# Side-chain variation in a minibinder against a GNAT family N-acetyltransferase

The target is a GNAT family N-acetyltransferase from Streptomycetaceae.

Target sequence: MTHLSPAPPESAALPSLTIVPYSNPQARRLTQALHLEQLATYGFADDPDDTPEEQFHPPRGLFVIAHRKGVSVGCGGVRLLDANTAEIKRMYVAAAARGQGLGRHILEHLEHHAASCGASRILLETGARNHAALALYQRCGYVPVPSYAPGRNPDVNRAMHKDLPQEHACPPTRDAGATR

Starting binder sequence: MPPVARDLLAEIRALLDRGGSFAALNLEEEYDPDDPEQRRRLRRTYRKLRRFLLEIIAETGSPEAKELLARLERLM

Modelled complex:
């Protein structure tokens, strides 16, 4: 059974998503806020400036910023690890914008991109104490898996995955899975 | 103030409040000043935080950002 929620109708102000280079100044501000939050919570975190930016550029990757009323409030990126597997990274929503479905909105967009590139599954990592992120991913169909990155400590790091429906090269024209 | 700038100020404040030593900026269990890689990471962190604080000051005039910048510069 598939729970496809329609897009909020009429006057709901859905955040807009903009595809940006990973080096975009607002993307850097968002990923640095994420980085400092991770360092404060776990005592270590990969520096987002150490990731080669081309990993998040089309066609094999994507980075997006979410805007609400013209203000950047969130971001996320996806990259292909191989022909069948994508990884979502750098998911962040500003504290004032949390609890409003923005994380799911970004996540779904990145999932659609990964599927359009031929990926059949997504991997991601989050902090073991990031209960809000874990709950979000679980609600979105992600399940726990063993750590896939070298040197991860499972007491502080969690890996999850989700199988994707296969997408063909053509976007769907009018099917039951595409809702507004 | 943009929400992500508010988040950055809060996290920089929390980082600086953790301790009055270079270790707080490097976030290692123990900072070794004789380790060149740790020194490079510390300088890199300092420059990034300084850049973000200056940008927020230019954008908003935030007194908190000015205070945090002064605190950050005193650690050097």
């Amino acid at each position: 059974m598939t729970h496809l929620s329609p897009a909020p109708p009429e006057s709901a102000a859905l955040p807009s998503l903009t595809i940006v280079p990973y080096s975009n100044p607002q993307a850097r501000r968002l990923t640095q806020a994420l980085h400092l939050e991770q360092l404060a919570t776990y005592g270590f975190a990969d520096d987002p400036d150490d990731t080669p930016e081309e990993q998040f550029h089309p066609p094999r990757g994507l980075f997006v910023i979410a805007h609400r009323k013209g203000v950047s409030v969130g971001c996320g990126g996806v990259r292909l690890l191989d022909a069948n597997t994508a990884e979502i990274k750098r998911m962040y929503v500003a504290a004032a914008a949390r609890g409003q479905g923005l994380g799911r909105h970004i996540l779904e967009h990145l999932e659609h991109h990964a599927a359009s590139c031929g990926a059949s599954r997504i991997l991601l990592e989050t902090g073991a104490r990031n209960h809000a992120a874990l709950a979000l991913y679980q609600r979105c169909g992600y399940v726990p898996v063993p750590s896939y990155a070298p040197g991860r400590n499972p007491d502080v790091n969690r890996a999850m995955h989700k199988d994707l429906p296969q997408e063909h090269a053509c976007p769907p024209t009018r099917d039951a899975g595409a809702t507004r | 103030m943009p929400p992500v700038a508010r988040d950055l100020l809060a996290e920089i404040r929390a980082l600086l409040d953790r301790g009055g030593s270079f270790a707080a900026l490097n976030l290692e269990e123990e900072y070794d000043p004789d380790d060149p890689e740790q020194r490079r990471r510390l300088r890199r962190t300092y420059r990034k935080l300084r850049r973000f604080l200056l940008e927020i000051i230019a954008e908003t005039g935030s007194p908190e950002a000015k205070e945090l910048l002064a605190r950050l510069e005193r650690l050097m």

Every judgment of binding here comes from a predicted interface score, so structures and outcomes alike are computed, not measured.

## Charged positions on the binder's helices

The first candidate carries E11D in helix 1, where the binder's glutamate lies against target L36 and the similarly charged E37. It scores about level with the starting design, which remains the baseline, the best design so far. Aspartate keeps these neighbors, adds target A40 and avoids the close approach of like charges, suggesting that this repulsion costs little.

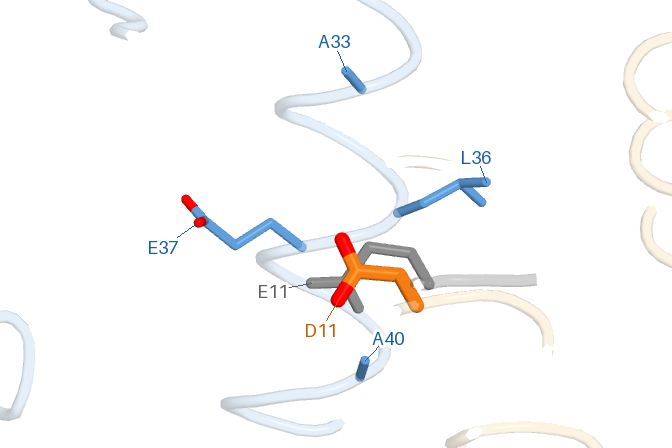
E11D beside target L36, E37 and A40, with the old side chain in gray, the new one in orange and target residues in blue. These views use one predicted model apiece and draw its polar contacts as dashes; the text follows the consensus of the predictions, so the two can differ.

In helix 2, R44Y replaces an arginine that forms salt bridges with target D47 and D50. The modelled interface deteriorates sharply, and the edit is set aside. Tyrosine hydrogen-bonds to target H35 and D47 and rests against H35 and L39, while the salt bridges from binder K48 to target D49 and from binder E55 to target R29 disappear. Neutral contacts apparently cannot replace charge pairing at this acidic patch.

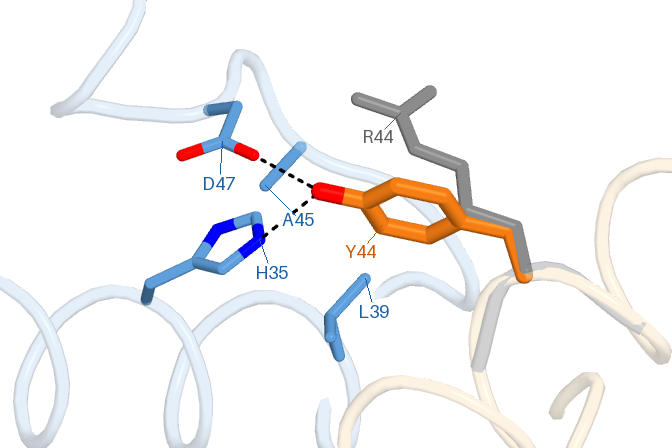
R44Y near target H35, L39 and D47, with the old binder superposed on the new pose.

R44K exchanges the same arginine, the partner of target D47 and D50, for lysine. Predicted affinity is essentially unchanged, and the baseline keeps arginine. Lysine preserves the salt bridges and also contacts target D49, so positive charge probably matters more than the group that carries it.

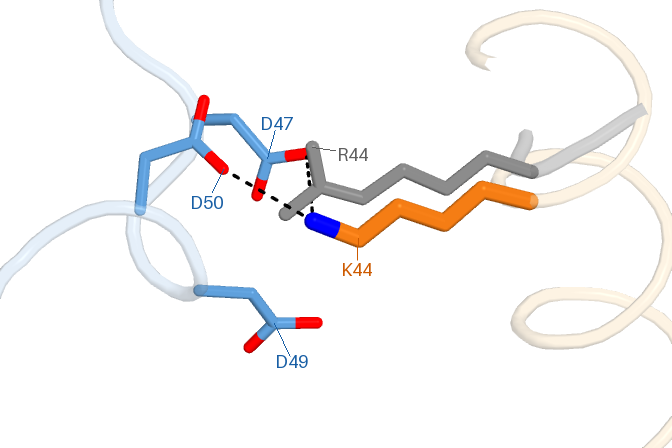
R44K with target D47, D49 and D50.

Farther along helix 2, E59M alters a glutamate that pairs with target R29. This candidate scores far below the baseline and is dropped. Methionine finds no lasting contact with the target, which makes the lost salt bridge the likely cause.

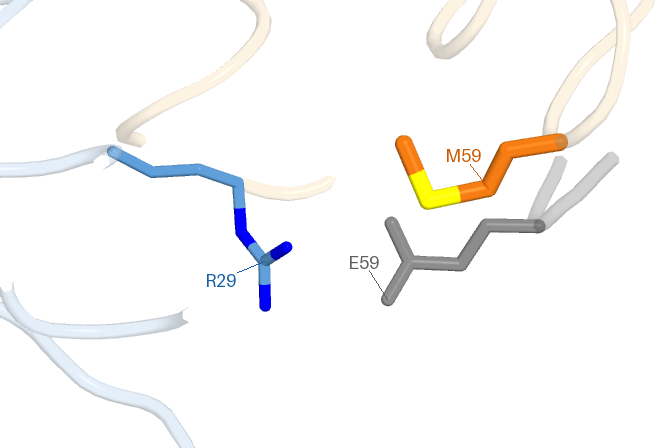
E59M and target R29.

## The connecting loop and the contacts around target R29

L25G removes the side chain of a binder loop leucine that has no stable contact with the target. Predicted affinity is much higher, and this candidate becomes the baseline. The glycine only grazes target G43 and F44, but binder L15 and F22 now meet target L39, and binder L27 reaches target Y42. Contacts from binder L8 to target Q32 and from binder F52 to target R29 are lost. Glycine's small size and backbone freedom may let the loop settle so that neighboring hydrophobic residues engage.

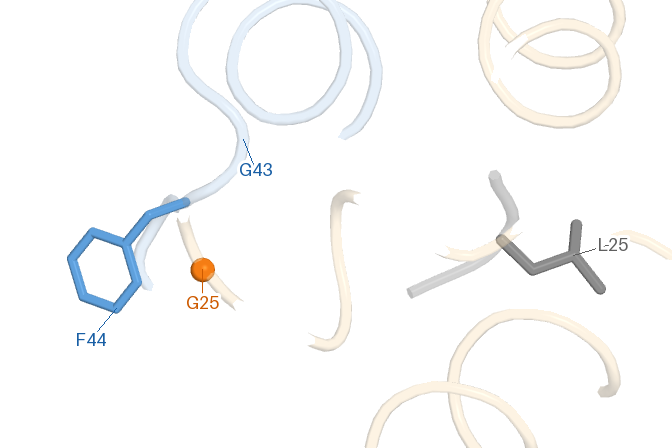
L25G beside target G43 and F44, with the old binder overlaid on the new pose.

Near the start of helix 1, V4L enlarges a valine that sits against target R29 and L30. The calculation disfavors the edit, so valine stays. Leucine touches the same residues, and the contacts do not explain the difference.

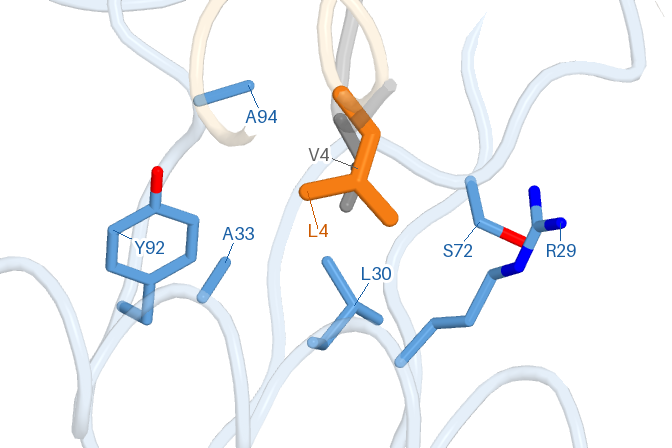
V4L among target R29, L30, A33 and Y92.

E55D shortens a helix 2 glutamate that forms a salt bridge with target R29. The score hardly moves, and the baseline stands. Aspartate only brushes that arginine, which suggests that this salt bridge is more dispensable than the one from binder E59.

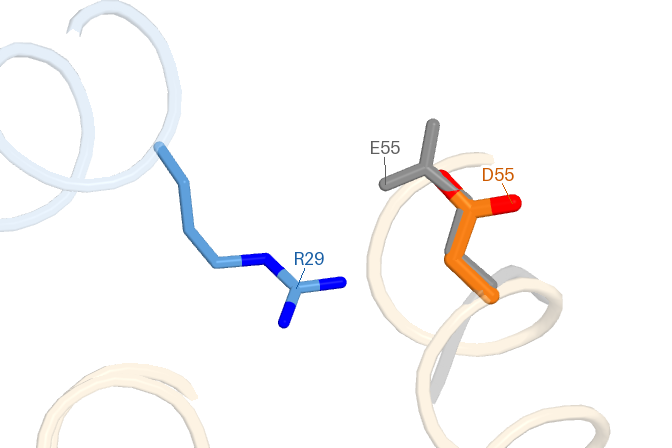
E55D and target R29.

Back in the loop, G25T puts threonine in place of the glycine that skims target G43 and F44. The candidate is inferior by the score, and glycine is retained. Threonine makes only glancing contact with target F44, and binder L27 loses its contact with target G43. As with leucine, a side chain here plausibly hinders the loop's approach.

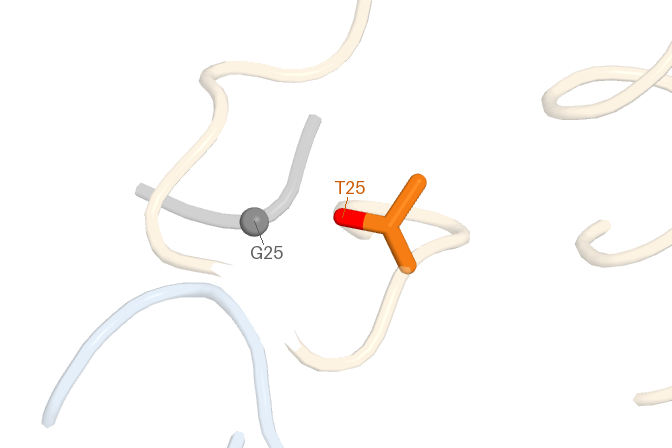
G25T, with the old binder superposed on the new pose and no target residue near enough to draw.

## The polar sites at target Y92 and D47

D7L changes a helix 1 aspartate that lies against target A94 and hydrogen-bonds to target Y92 and the backbone of A95. Predicted affinity is much lower, and the edit is discarded. Leucine keeps the contact with A94, but its side chain cannot accept hydrogen bonds, which probably accounts for the decline. Elsewhere, binder L8 and F52 gain contacts, while binder L15 leaves target L36 and A40.

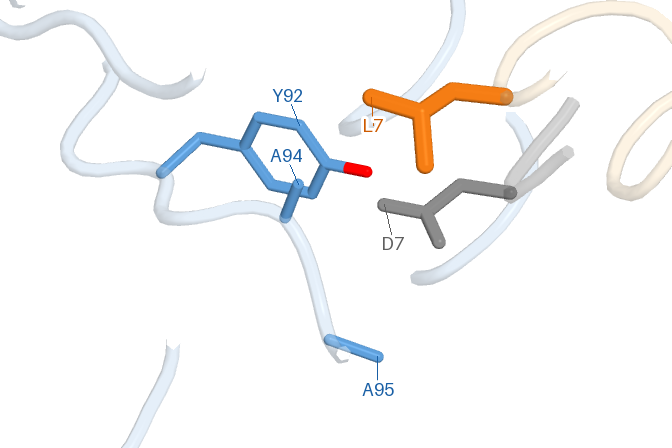
D7L with target Y92, A94 and A95.

R44P places proline in helix 2, replacing the arginine paired with target D47 and D50. It is strongly disfavored by the calculation and is not kept. Proline has no persistent target contact, and binder L15 loses target L39 and A40, although new packing appears around target Q32 and R29. Loss of charge would explain this result as it does that of tyrosine, and proline may also strain the helix.

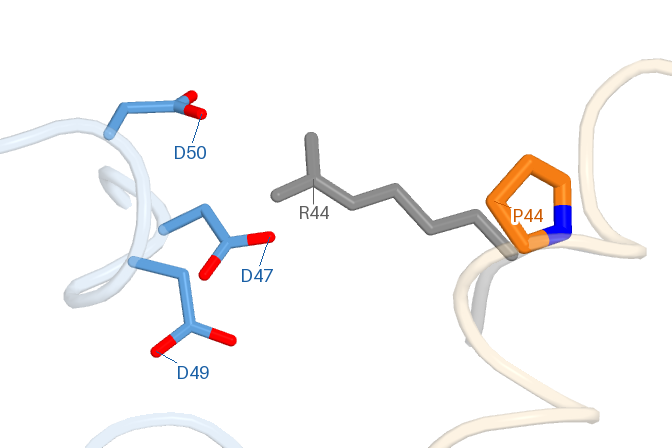
R44P with target D47, D49 and D50.

With D7F, an aromatic ring replaces the aspartate that hydrogen-bonds to target Y92 and A95. The modelled interface deteriorates greatly, so aspartate remains. Phenylalanine lies against target V73 and A94, and binder V4, L8 and R18 gain contacts, while binder L15 loses target L36. Together with D7L, this suggests that extra packing does not compensate for the missing hydrogen bonds.

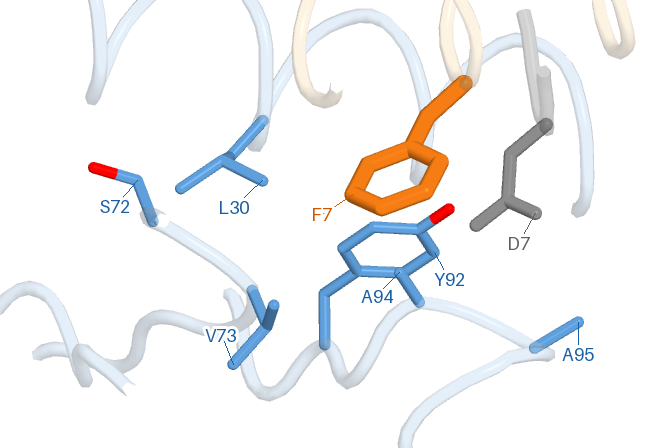
D7F among target V73, Y92, A94 and A95.

## The nonpolar face of helix 2

L49M edits a leucine that rests on target L36. The modelled interface improves, and the edit joins L25G in the baseline. Methionine itself holds no steady contact with the target, but binder R44 adds packing against target D47, and binder F52 regains target R29. The flexible, unbranched side chain may help helix 2 seat itself, though the evidence is indirect.

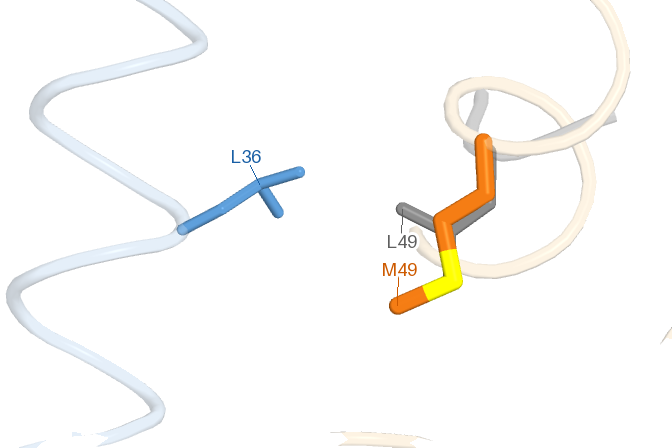
L49M and target L36.

One turn away, F52I replaces a ring that contacts target R29 and Q32. The calculation has no clear preference, and phenylalanine stays. Isoleucine keeps only Q32, while binder L8 also reaches that residue and binder K48 hydrogen-bonds to target H35. These gains may offset the lost contact.

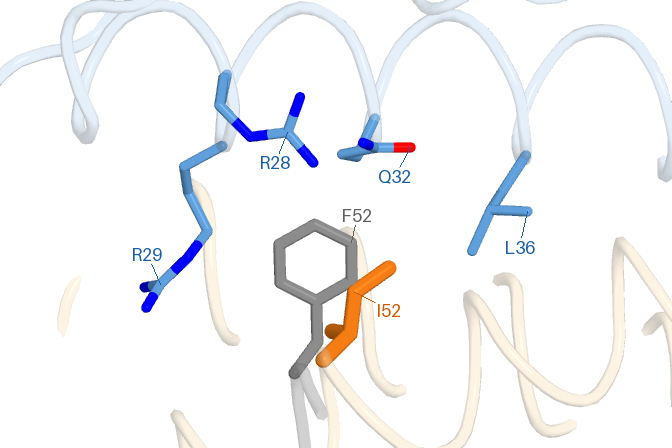
F52I near target R28, R29 and Q32.

## The loop and the face of helix 1 along target L36

G20P alters a binder loop glycine with no sustained target contact. The candidate scores about the same as the baseline and is not adopted. Proline likewise stays clear of the target, and a new backbone hydrogen bond between binder N26 and target G43 seems to bring little net benefit.

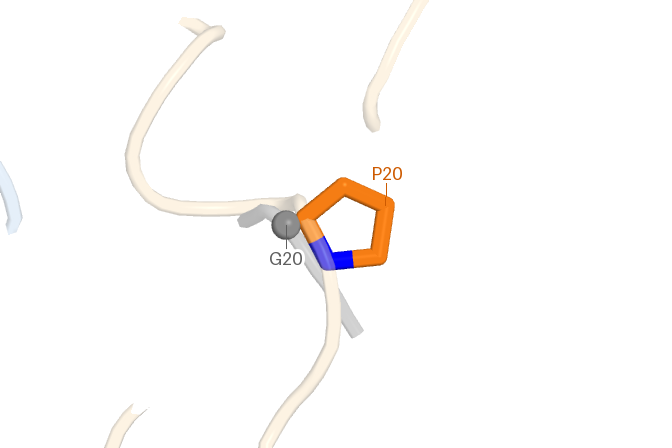
G20P, with no target residue close enough to be shown.

In helix 1, L15V trims a leucine that spans target L36, L39 and A40. Predicted affinity holds steady, leaving the baseline as it is. Valine no longer reaches L39, but binder M49 picks up target L36, perhaps in compensation.

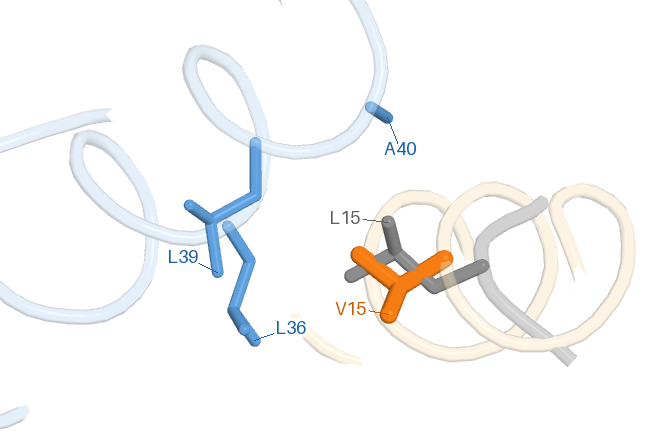
L15V with target L36, L39 and A40.

S21A removes the hydroxyl from a binder loop serine that has no regular partner on the target. The modelled interface is neither better nor worse, and serine is kept. Alanine is equally uninvolved, consistent with a position outside the interface.

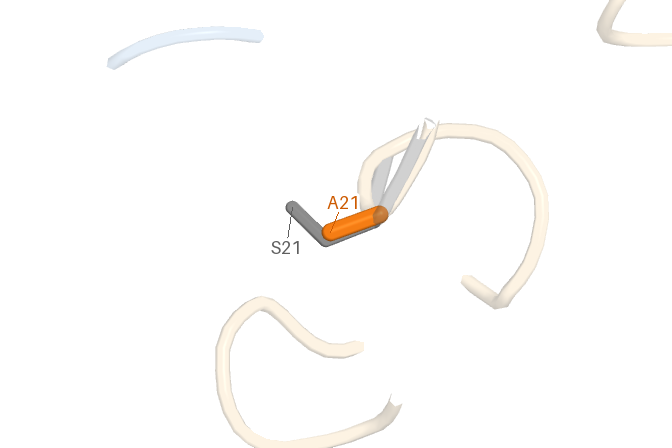
S21A, with no target residue within drawing distance.

E11A truncates the helix 1 glutamate that lies against target L36 and E37. By the score it is comparable to the baseline, which stands. Alanine keeps L36 and gives up both the packing and the repulsion at E37. As with aspartate, these effects appear to be small or to cancel.

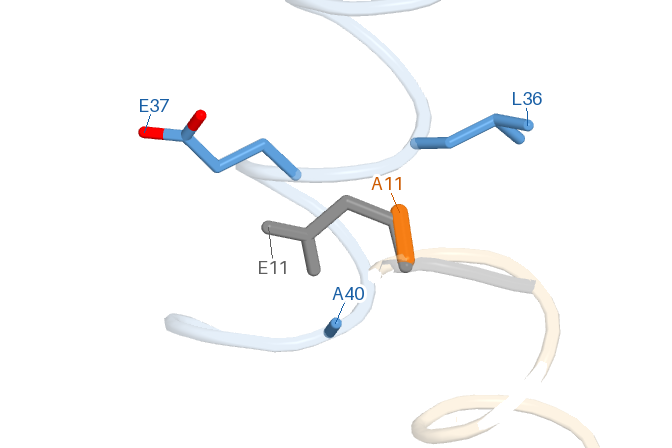
E11A with target L36, E37 and A40.

The adjacent edit, I12M, replaces an isoleucine in marginal contact with target L36. There is no appreciable change in predicted affinity, and isoleucine stays. Methionine touches that leucine just as lightly, so its extra reach seems to go unused.

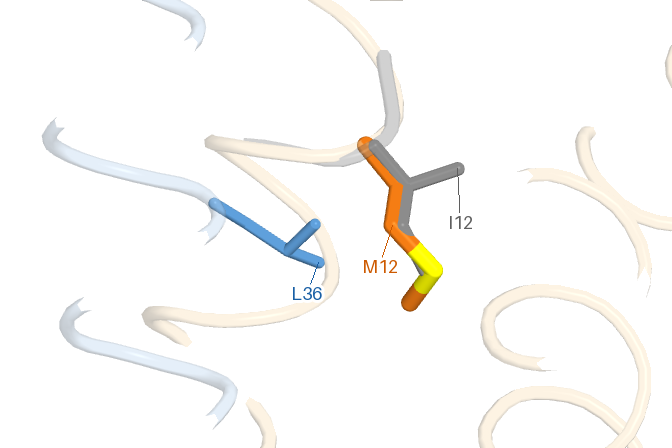
I12M and target L36.

## The interface as a whole

The best design in the series combines L25G and L49M. It scores far above the starting design, and its interface is predicted with confidence.

Final binder sequence: MPPVARDLLAEIRALLDRGGSFAAGNLEEEYDPDDPEQRRRLRRTYRKMRRFLLEIIAETGSPEAKELLARLERLM

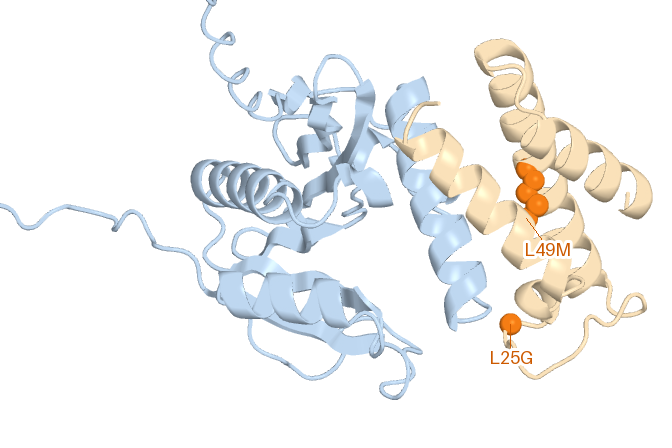
The whole final complex, with the target in pale blue, the binder in pale orange and the side chains that differ from the start as orange spheres.

Against this target, the predictions favor polar anchors around a modest hydrophobic surface. Binder position 7 is best served by aspartate, which hydrogen-bonds to target Y92 and the backbone of A95. Position 44 calls for a positive charge, either arginine or lysine, facing target D47 and D50. Position 59 favors glutamate opposite target R29.

Between these anchors, the calculation prefers valine to leucine at binder position 4 and methionine to leucine at position 49. It also prefers glycine at position 25, probably because this lets binder L15, F22 and L27 lie against the target surface from L39 to G43. Binder positions 11, 12, 15, 20, 21, 52 and 55 tolerate the edits examined without clear gain.

The predictions argue against leucine or threonine at position 25, and most strongly against uncharged replacements at positions 7, 44 and 59, even where the new side chain offers more packing.